Mutational analysis of a minibinder against the head-to-tail stopper

A tryptophan in a loop of the head-to-tail stopper marks the site studied here, flanked by phenylalanines and bordered by acidic residues. The starting binder, 92 residues long, meets it with its second and third helices. All structures and binding outcomes below come from calculation, and none has been measured.

Target sequence: MVGPKFALLYTVTKIRPGTTVINDHGDETTTEEVTEEVAAAGWAEPSDVDKSAFTAPAHYEYALDLFADAGHIVVGDHVEVDGTRYKAIGRSNFDHGPFGWAPGLDVIKLGRSIG

Starting binder: SDDDFDLDVEEVEKKLPDDITANTLVKLLKINEKALKKLRKKKKELDKAGSSKKVKKERKIVKEQIKQAIDNIRYIKKLLRLMLKEWRKENQ

Predicted starting complex, target first:
Amino acid sequence: MVGPKFALLYTVTKIRPGTTVINDHGDETTTEEVTEEVAAAGWAEPSDVDKSAFTAPAHYEYALDLFADAGHIVVGDHVEVDGTRYKAIGRSNFDHGPFGWAPGLDVIKLGRSIG
Amino acid sequence: SDDDFDLDVEEVEKKLPDDITANTLVKLLKINEKALKKLRKKKKELDKAGSSKKVKKERKIVKEQIKQAIDNIRYIKKLLRLMLKEWRKENQ
Repeated sequence: MVGPKFALLYTVTKIRPGTTVINDHGDETTTEEVTEEVAAAGWAEPSDVDKSAFTAPAHYEYALDLFADAGHIVVGDHVEVDGTRYKAIGRSNFDHGPFGWAPGLDVIKLGRSIG
Repeated sequence: SDDDFDLDVEEVEKKLPDDITANTLVKLLKINEKALKKLRKKKKELDKAGSSKKVKKERKIVKEQIKQAIDNIRYIKKLLRLMLKEWRKENQ
């Protein structure tokens, strides 16, 4: 047996920014931002071990681990957690847990822009 | 607090400090314990909020979430105890 169903007691917001288009008057306009609610087990600050094992992309600081419902967030997505916007900069699947545990979670590494 | 299972989280952190899986399980354990505290507080507030249809529905949801958090905590502790048992066998 693969263990009990893991309760996802939080939600976070995945955000796809609007795109810029030119209207009939030659003005730039932005299409509507698209949001999606994603269930999550929660989030935690990364440990020193987590930070040393991961090379963040240029201009991003690895700031947060998000334990999200698997298959809903990919690297490059924008994610709002507790009012703060982040970018997903890393992803690992946690379905190969110890002793055959498959909780249905992805570990999403969230980055904060630093310039 | 009122743990059903013996687990020394400090022992896990001491003996398995670089085990990414154990580190993730400890994070999830702490997250679920914090959530359980919040849910129990919310249930107490709902128990005092009367008996409207909306309150009764929300109380039922919170009760199920409490049960789910407890089940998660128990299972995570079981896994961590098994990982410690394997550590001890390898370090005899």

Each step mutates the binder and compares the result with the parent, the best design up to that point.

Step 1, I61K+Q68D+Y75F+L82M, is predicted to be helpful. In helix 3, F75 keeps the tyrosine's contacts with target G3, P4 and W101, and both F75 and M82 reach target M1. D68 stays against target A7, and position 61 remains off the interface. The added nonpolar contact may contribute, but no mutation is isolated. This variant becomes the parent.

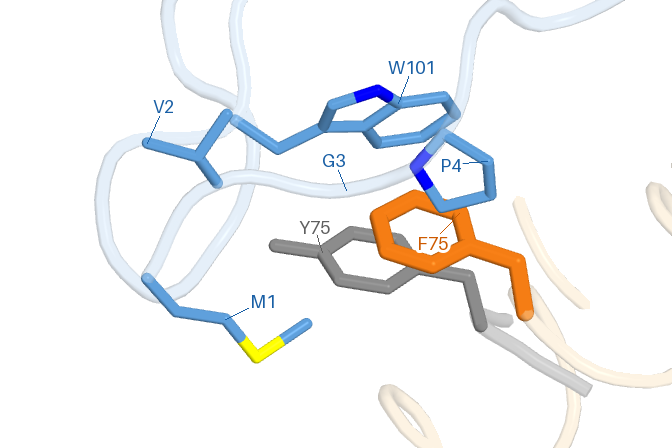
Y75F beside target M1, G3, P4 and W101, with the old side chain gray, the new one orange and target residues blue. Each close-up shows one of several predicted models, with close polar atoms joined by dashes; the discussion ignores those that don't recur across predictions.

Step 2, E86N, leaves computed binding about level. The helix 3 glutamate lies against target F99, which the shorter asparagine only grazes. That contact appears dispensable, and the parent is retained.

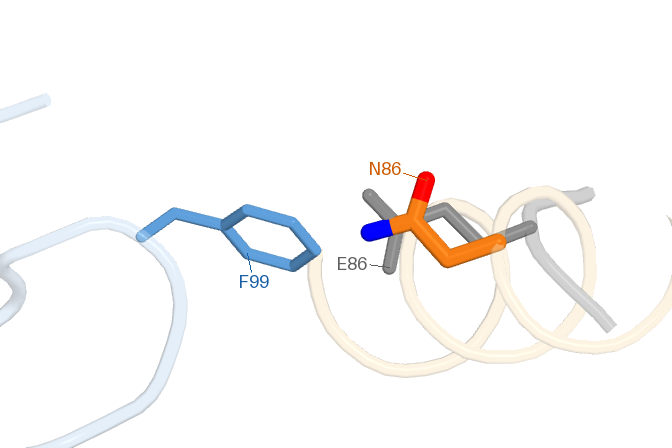
E86N beside target F99.

In step 3, D68T+M83Q ranks worse. T68 contacts target F6 in place of A7, while Q83 gives up the methionine's hold on target P98 and F99. Contacts shift elsewhere too, and binder N72 loses a hydrogen bond to the target A7 backbone. Removing a greasy side chain from the F99 loop is a plausible cost, though not separable from D68T.

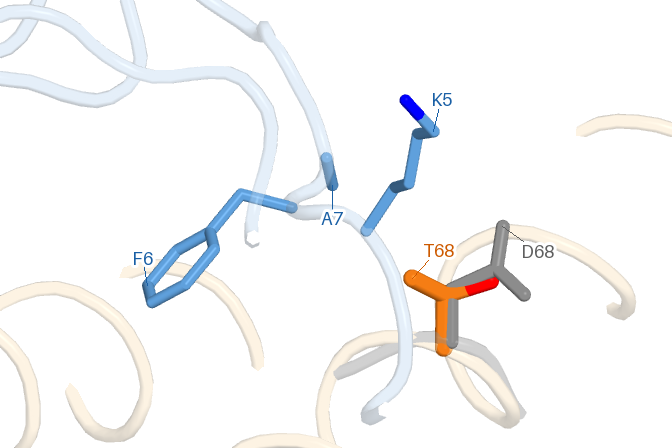
D68T near target K5, F6 and A7, with the old binder laid onto the new pose.

Step 4, N23Y+L28V+I31S+L79P, is strongly disfavored by the calculation. No reliable bound arrangement emerges. In the parent, N23 has no steady partner, L28 and I31 of helix 2 cover target F67, I31 also meets target G42 and W43, and L79 touches target M1, P98 and W101. Smaller side chains probably uncover the strand surface, and proline may disrupt helix 3.

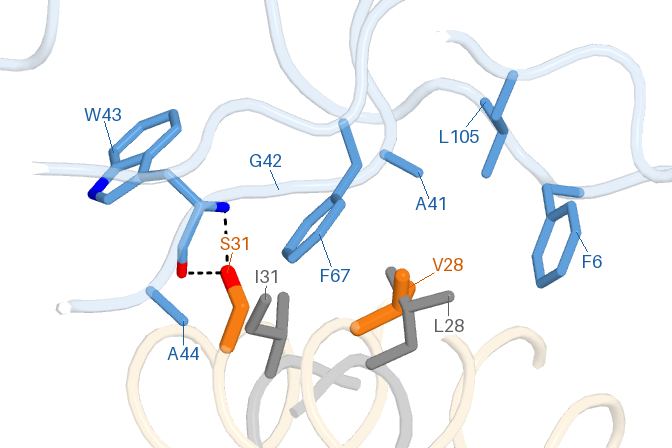
I31S and L28V near target F6, G42, W43 and F67.

With I31A+E86N in step 5, computed binding goes down sharply. Again the binder cannot be placed with confidence. Because E86N alone is harmless in the same parent, I31A is the likely cause: alanine is presumably too short to fill the space over target G42, W43 and F67.

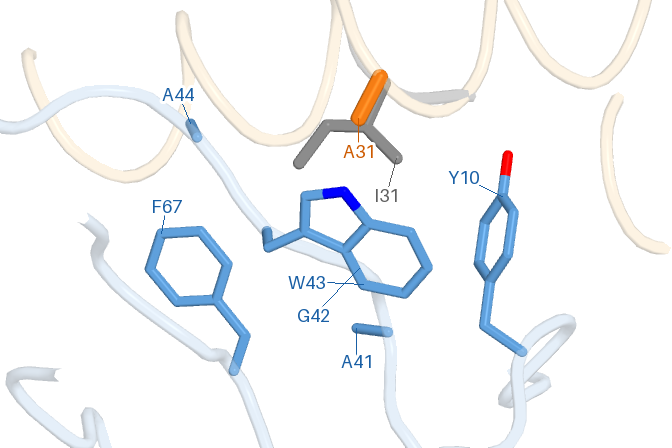
I31A near target G42, W43 and F67, with the variant laid onto the earlier design's pose.

Step 6 introduces L79K+E86L, and the modelled interface deteriorates. K79 keeps target W101 but loses M1 and P98, and binder M83 also leaves P98. L86 touches target F99 as the glutamate does. A charge beside this nonpolar loop may be costly, although the leucine could share responsibility.

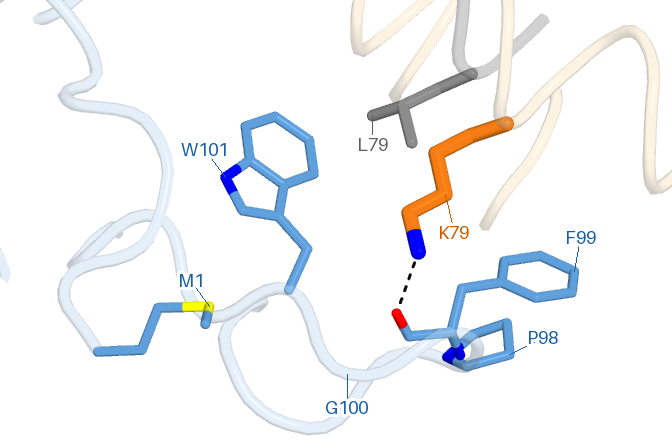
L79K near target M1, P98, F99 and W101.

L25F+D68L, step 7, is predicted to be harmful. In helix 2, L25 fits against target F94, P98 and W101, whereas the phenylalanine keeps F94 and trades the other two for F6. L68 adds target L9 to its A7 contact. The ring may fit this hollow less well, but either mutation could be responsible.

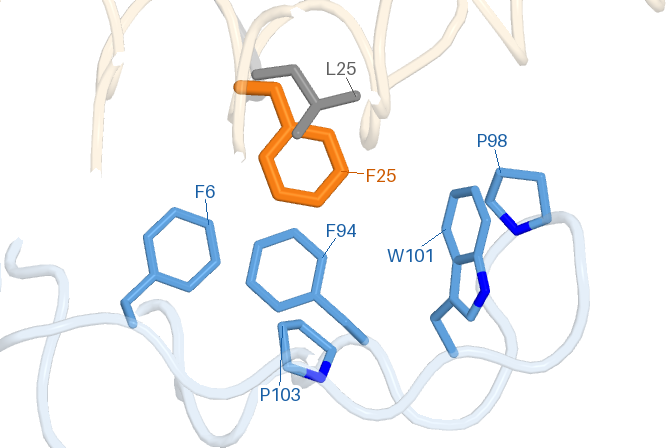
L25F among target F6, F94, P98 and W101.

Step 8, D18E, ranks about the same as the parent. The aspartate, in the loop before helix 2, only brushes target V49, and the glutamate has no lasting partner. This peripheral swap preserves the charge and is not kept.

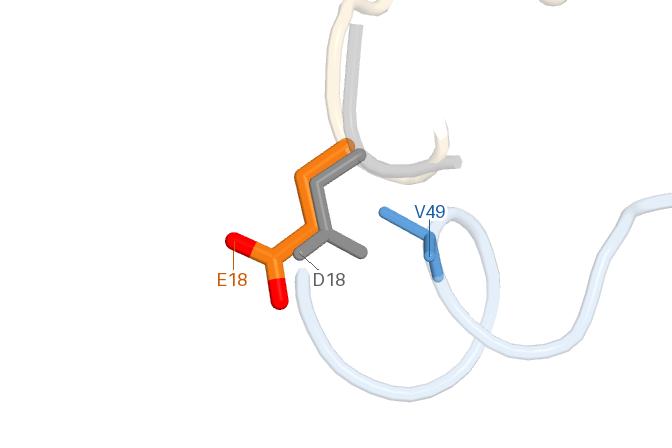
D18E near target V49.

In step 9, K38I raises computed binding. The helix 2 lysine has no steady target contact, but isoleucine settles against target L9, plausibly extending the hydrophobic interface. Binder I20 gains target V49 and binder L28 gains target F94 and W101, while binder T21 leaves target F94 and P98 and binder I31 leaves target W43. This variant is the new parent.

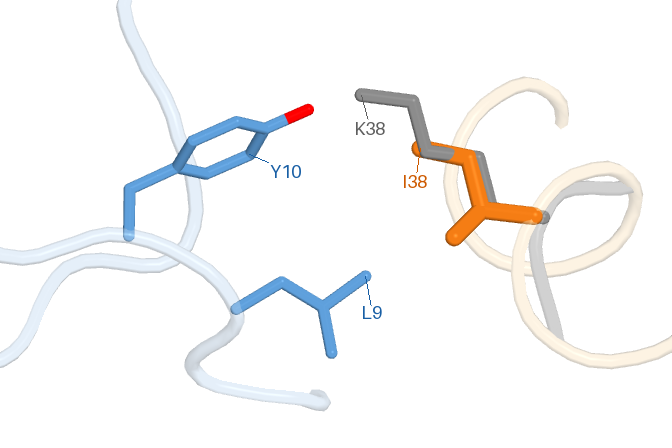
K38I beside target L9 and Y10, with the old binder laid onto the new pose.

Step 10, K34F+D68F, ranks far worse. Position 34 in helix 2 hardly reaches target Y10 with either side chain. F68 contacts target A7 in place of P4, and binder I38 loses target L9. A bulky ring at 68 may displace this edge of the interface, though its effect is not isolated.

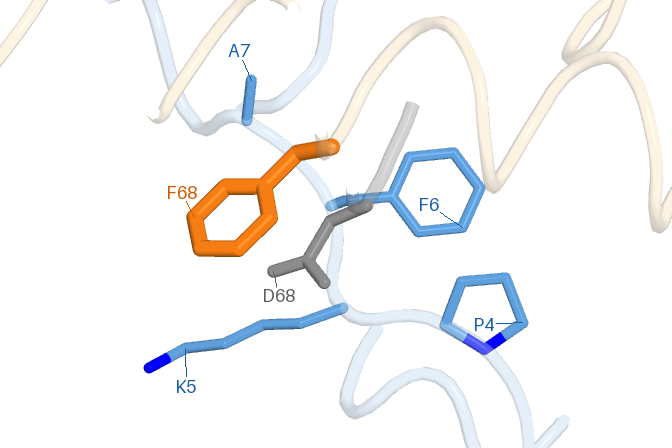
D68F near target P4, K5, F6 and A7.

For L25E+L39A in step 11, the modelled interface deteriorates greatly. E25 still lies against target W101, putting a carboxylate in aromatic surroundings that probably solvate it poorly. A39 loses the leucine's faint contact with target A7 and L9. Binder L28 also comes away from target F6 and F94, and the cost cannot be divided between the mutations.

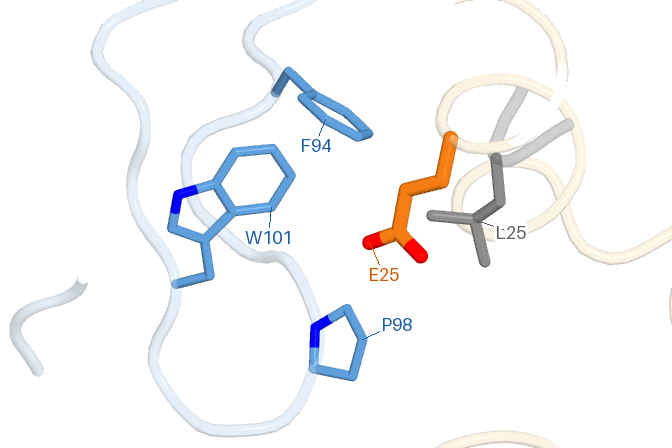
L25E near target F94, P98 and W101.

Step 12, N32Y+D68E, is predicted to be harmless, with no net gain. N32 in helix 2 touches target F6, and the tyrosine adds A7, L9 and a hydrogen bond to the A7 backbone. E68 moves from target P4 to A7. Among other shifts, binder L28 loses target F94 and W101, which may offset the additions. The parent stands.

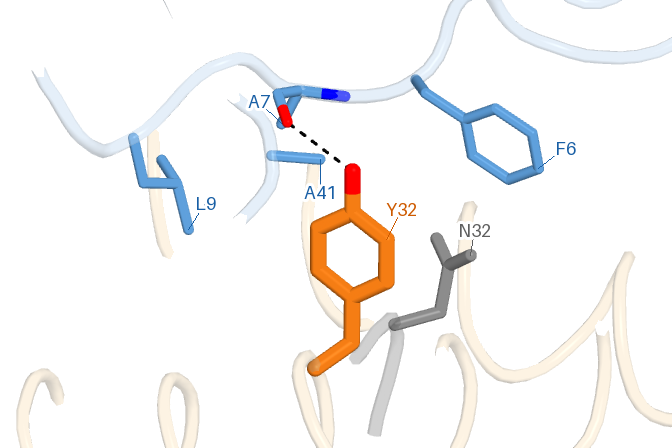
N32Y beside target F6, A7 and L9.

Step 13 makes the single mutation N72D, and computed binding goes down steeply. Both side chains sit in helix 3 against target P4 and F6, but only asparagine hydrogen-bonds to the target K5 backbone. Aspartate has nearly the same shape but lacks the amide donor, so the likely penalty is a lost bond and a partly buried charge. Binder I38 also loses target L9, and binder L28 loses target W101.

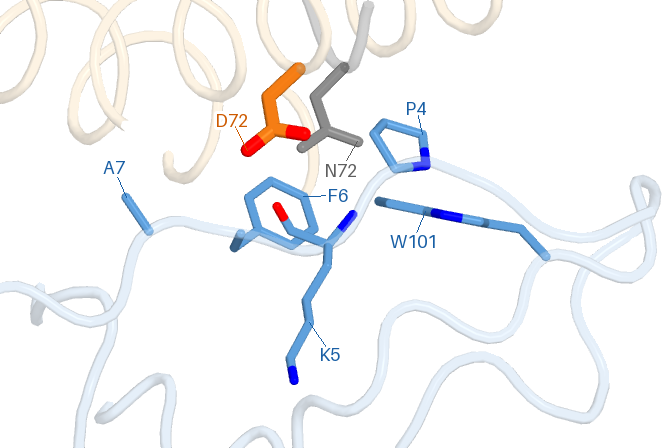
N72D near target P4, K5, F6 and W101.

I20V+N32A, step 14, is favored by the calculation. I20 in helix 2 rests on the target helix at V49, D50 and A53, whereas valine only skims D50 and A53. A32 keeps target F6. New hydrogen bonds link binder N23 to target D50 and binder N72 to the target P4 backbone, suggesting that smaller side chains let the helices seat better. The pair is carried forward.

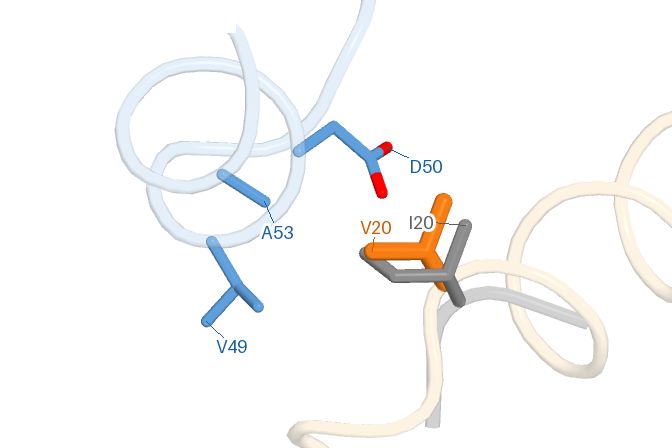
I20V beside target V49, D50 and A53.

Step 15, P17S+L79Q, ranks better. Loop position 17 stays at the fringe of target V49, and Q79 lies against target F99 just as the leucine does in this parent. The contacts do not explain the gain, but position 79 evidently accepts a neutral polar side chain. This variant becomes the parent.

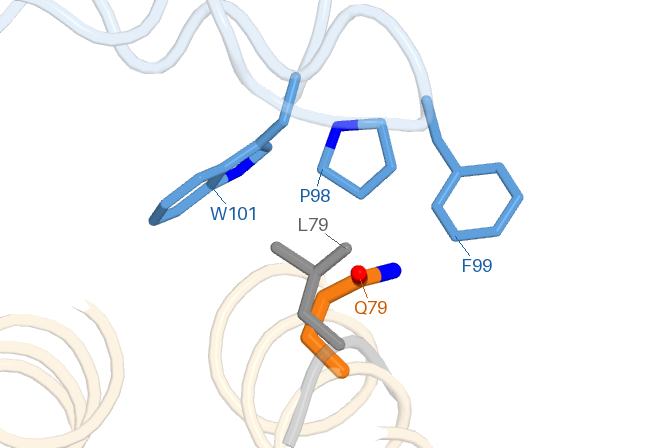
L79Q near target P98, F99 and W101.

In step 16, R81K leaves computed binding essentially unchanged. Neither basic side chain at this helix 3 position engages the target, and the parent is retained.

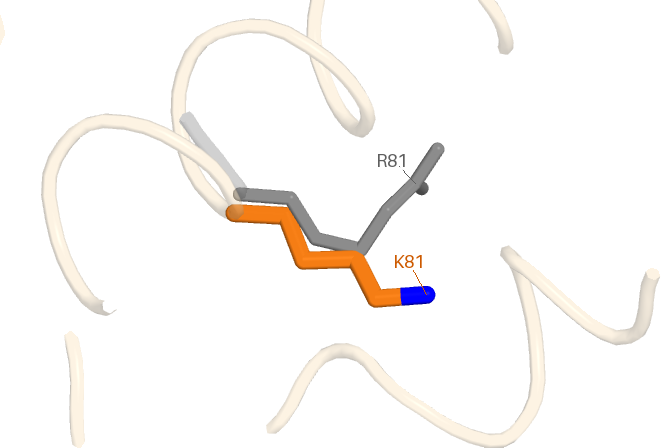
R81K, with no target residue close enough to be drawn.

The best design is the step 15 variant, which carries P17S+I20V+N32A+K38I+I61K+Q68D+Y75F+L79Q+L82M. It ranks far better than the start, and its interface is predicted with confidence.

Final binder: SDDDFDLDVEEVEKKLSDDVTANTLVKLLKIAEKALKILRKKKKELDKAGSSKKVKKERKKVKEQIKDAIDNIRFIKKQLRMMLKEWRKENQ

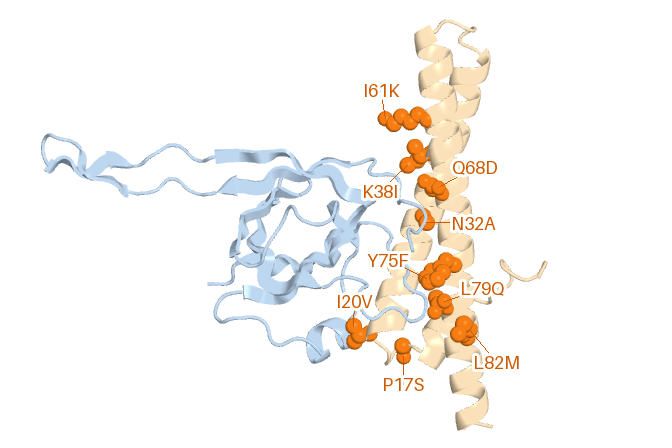
The final complex, with the target pale blue, the binder pale orange and side chains that differ from the start shown as orange spheres.

The predictions favor a binder whose helix 2 presents aliphatic side chains to the target's aromatic surface: L25 against target W101, L28 among target F6, F67, F94 and W101, and I31 over target G42 and F67. A hydrophobic residue at 38 extends this face to target L9. At the acidic border, binder K27 forms salt bridges with target D50 and D65, and binder N23 hydrogen-bonds to D50, although neither is tested alone. Small residues at 20 and 32 are favored as a pair.

On helix 3, the predictions favor a neutral amide at 72, where asparagine hydrogen-bonds to the target P4 and K5 backbone and to W101. Binder F75, I76 and Q79 cover target F99 and W101, while changes at 18, 81 and 86 can be neutral. The clearest things to avoid are a negative charge at 72 and a small side chain at 31. Acidic or aromatic residues at 25, bulky hydrophobes at 68, lysine or proline at 79 and glutamine at 83 also appear in disfavored variants, but only alongside other mutations.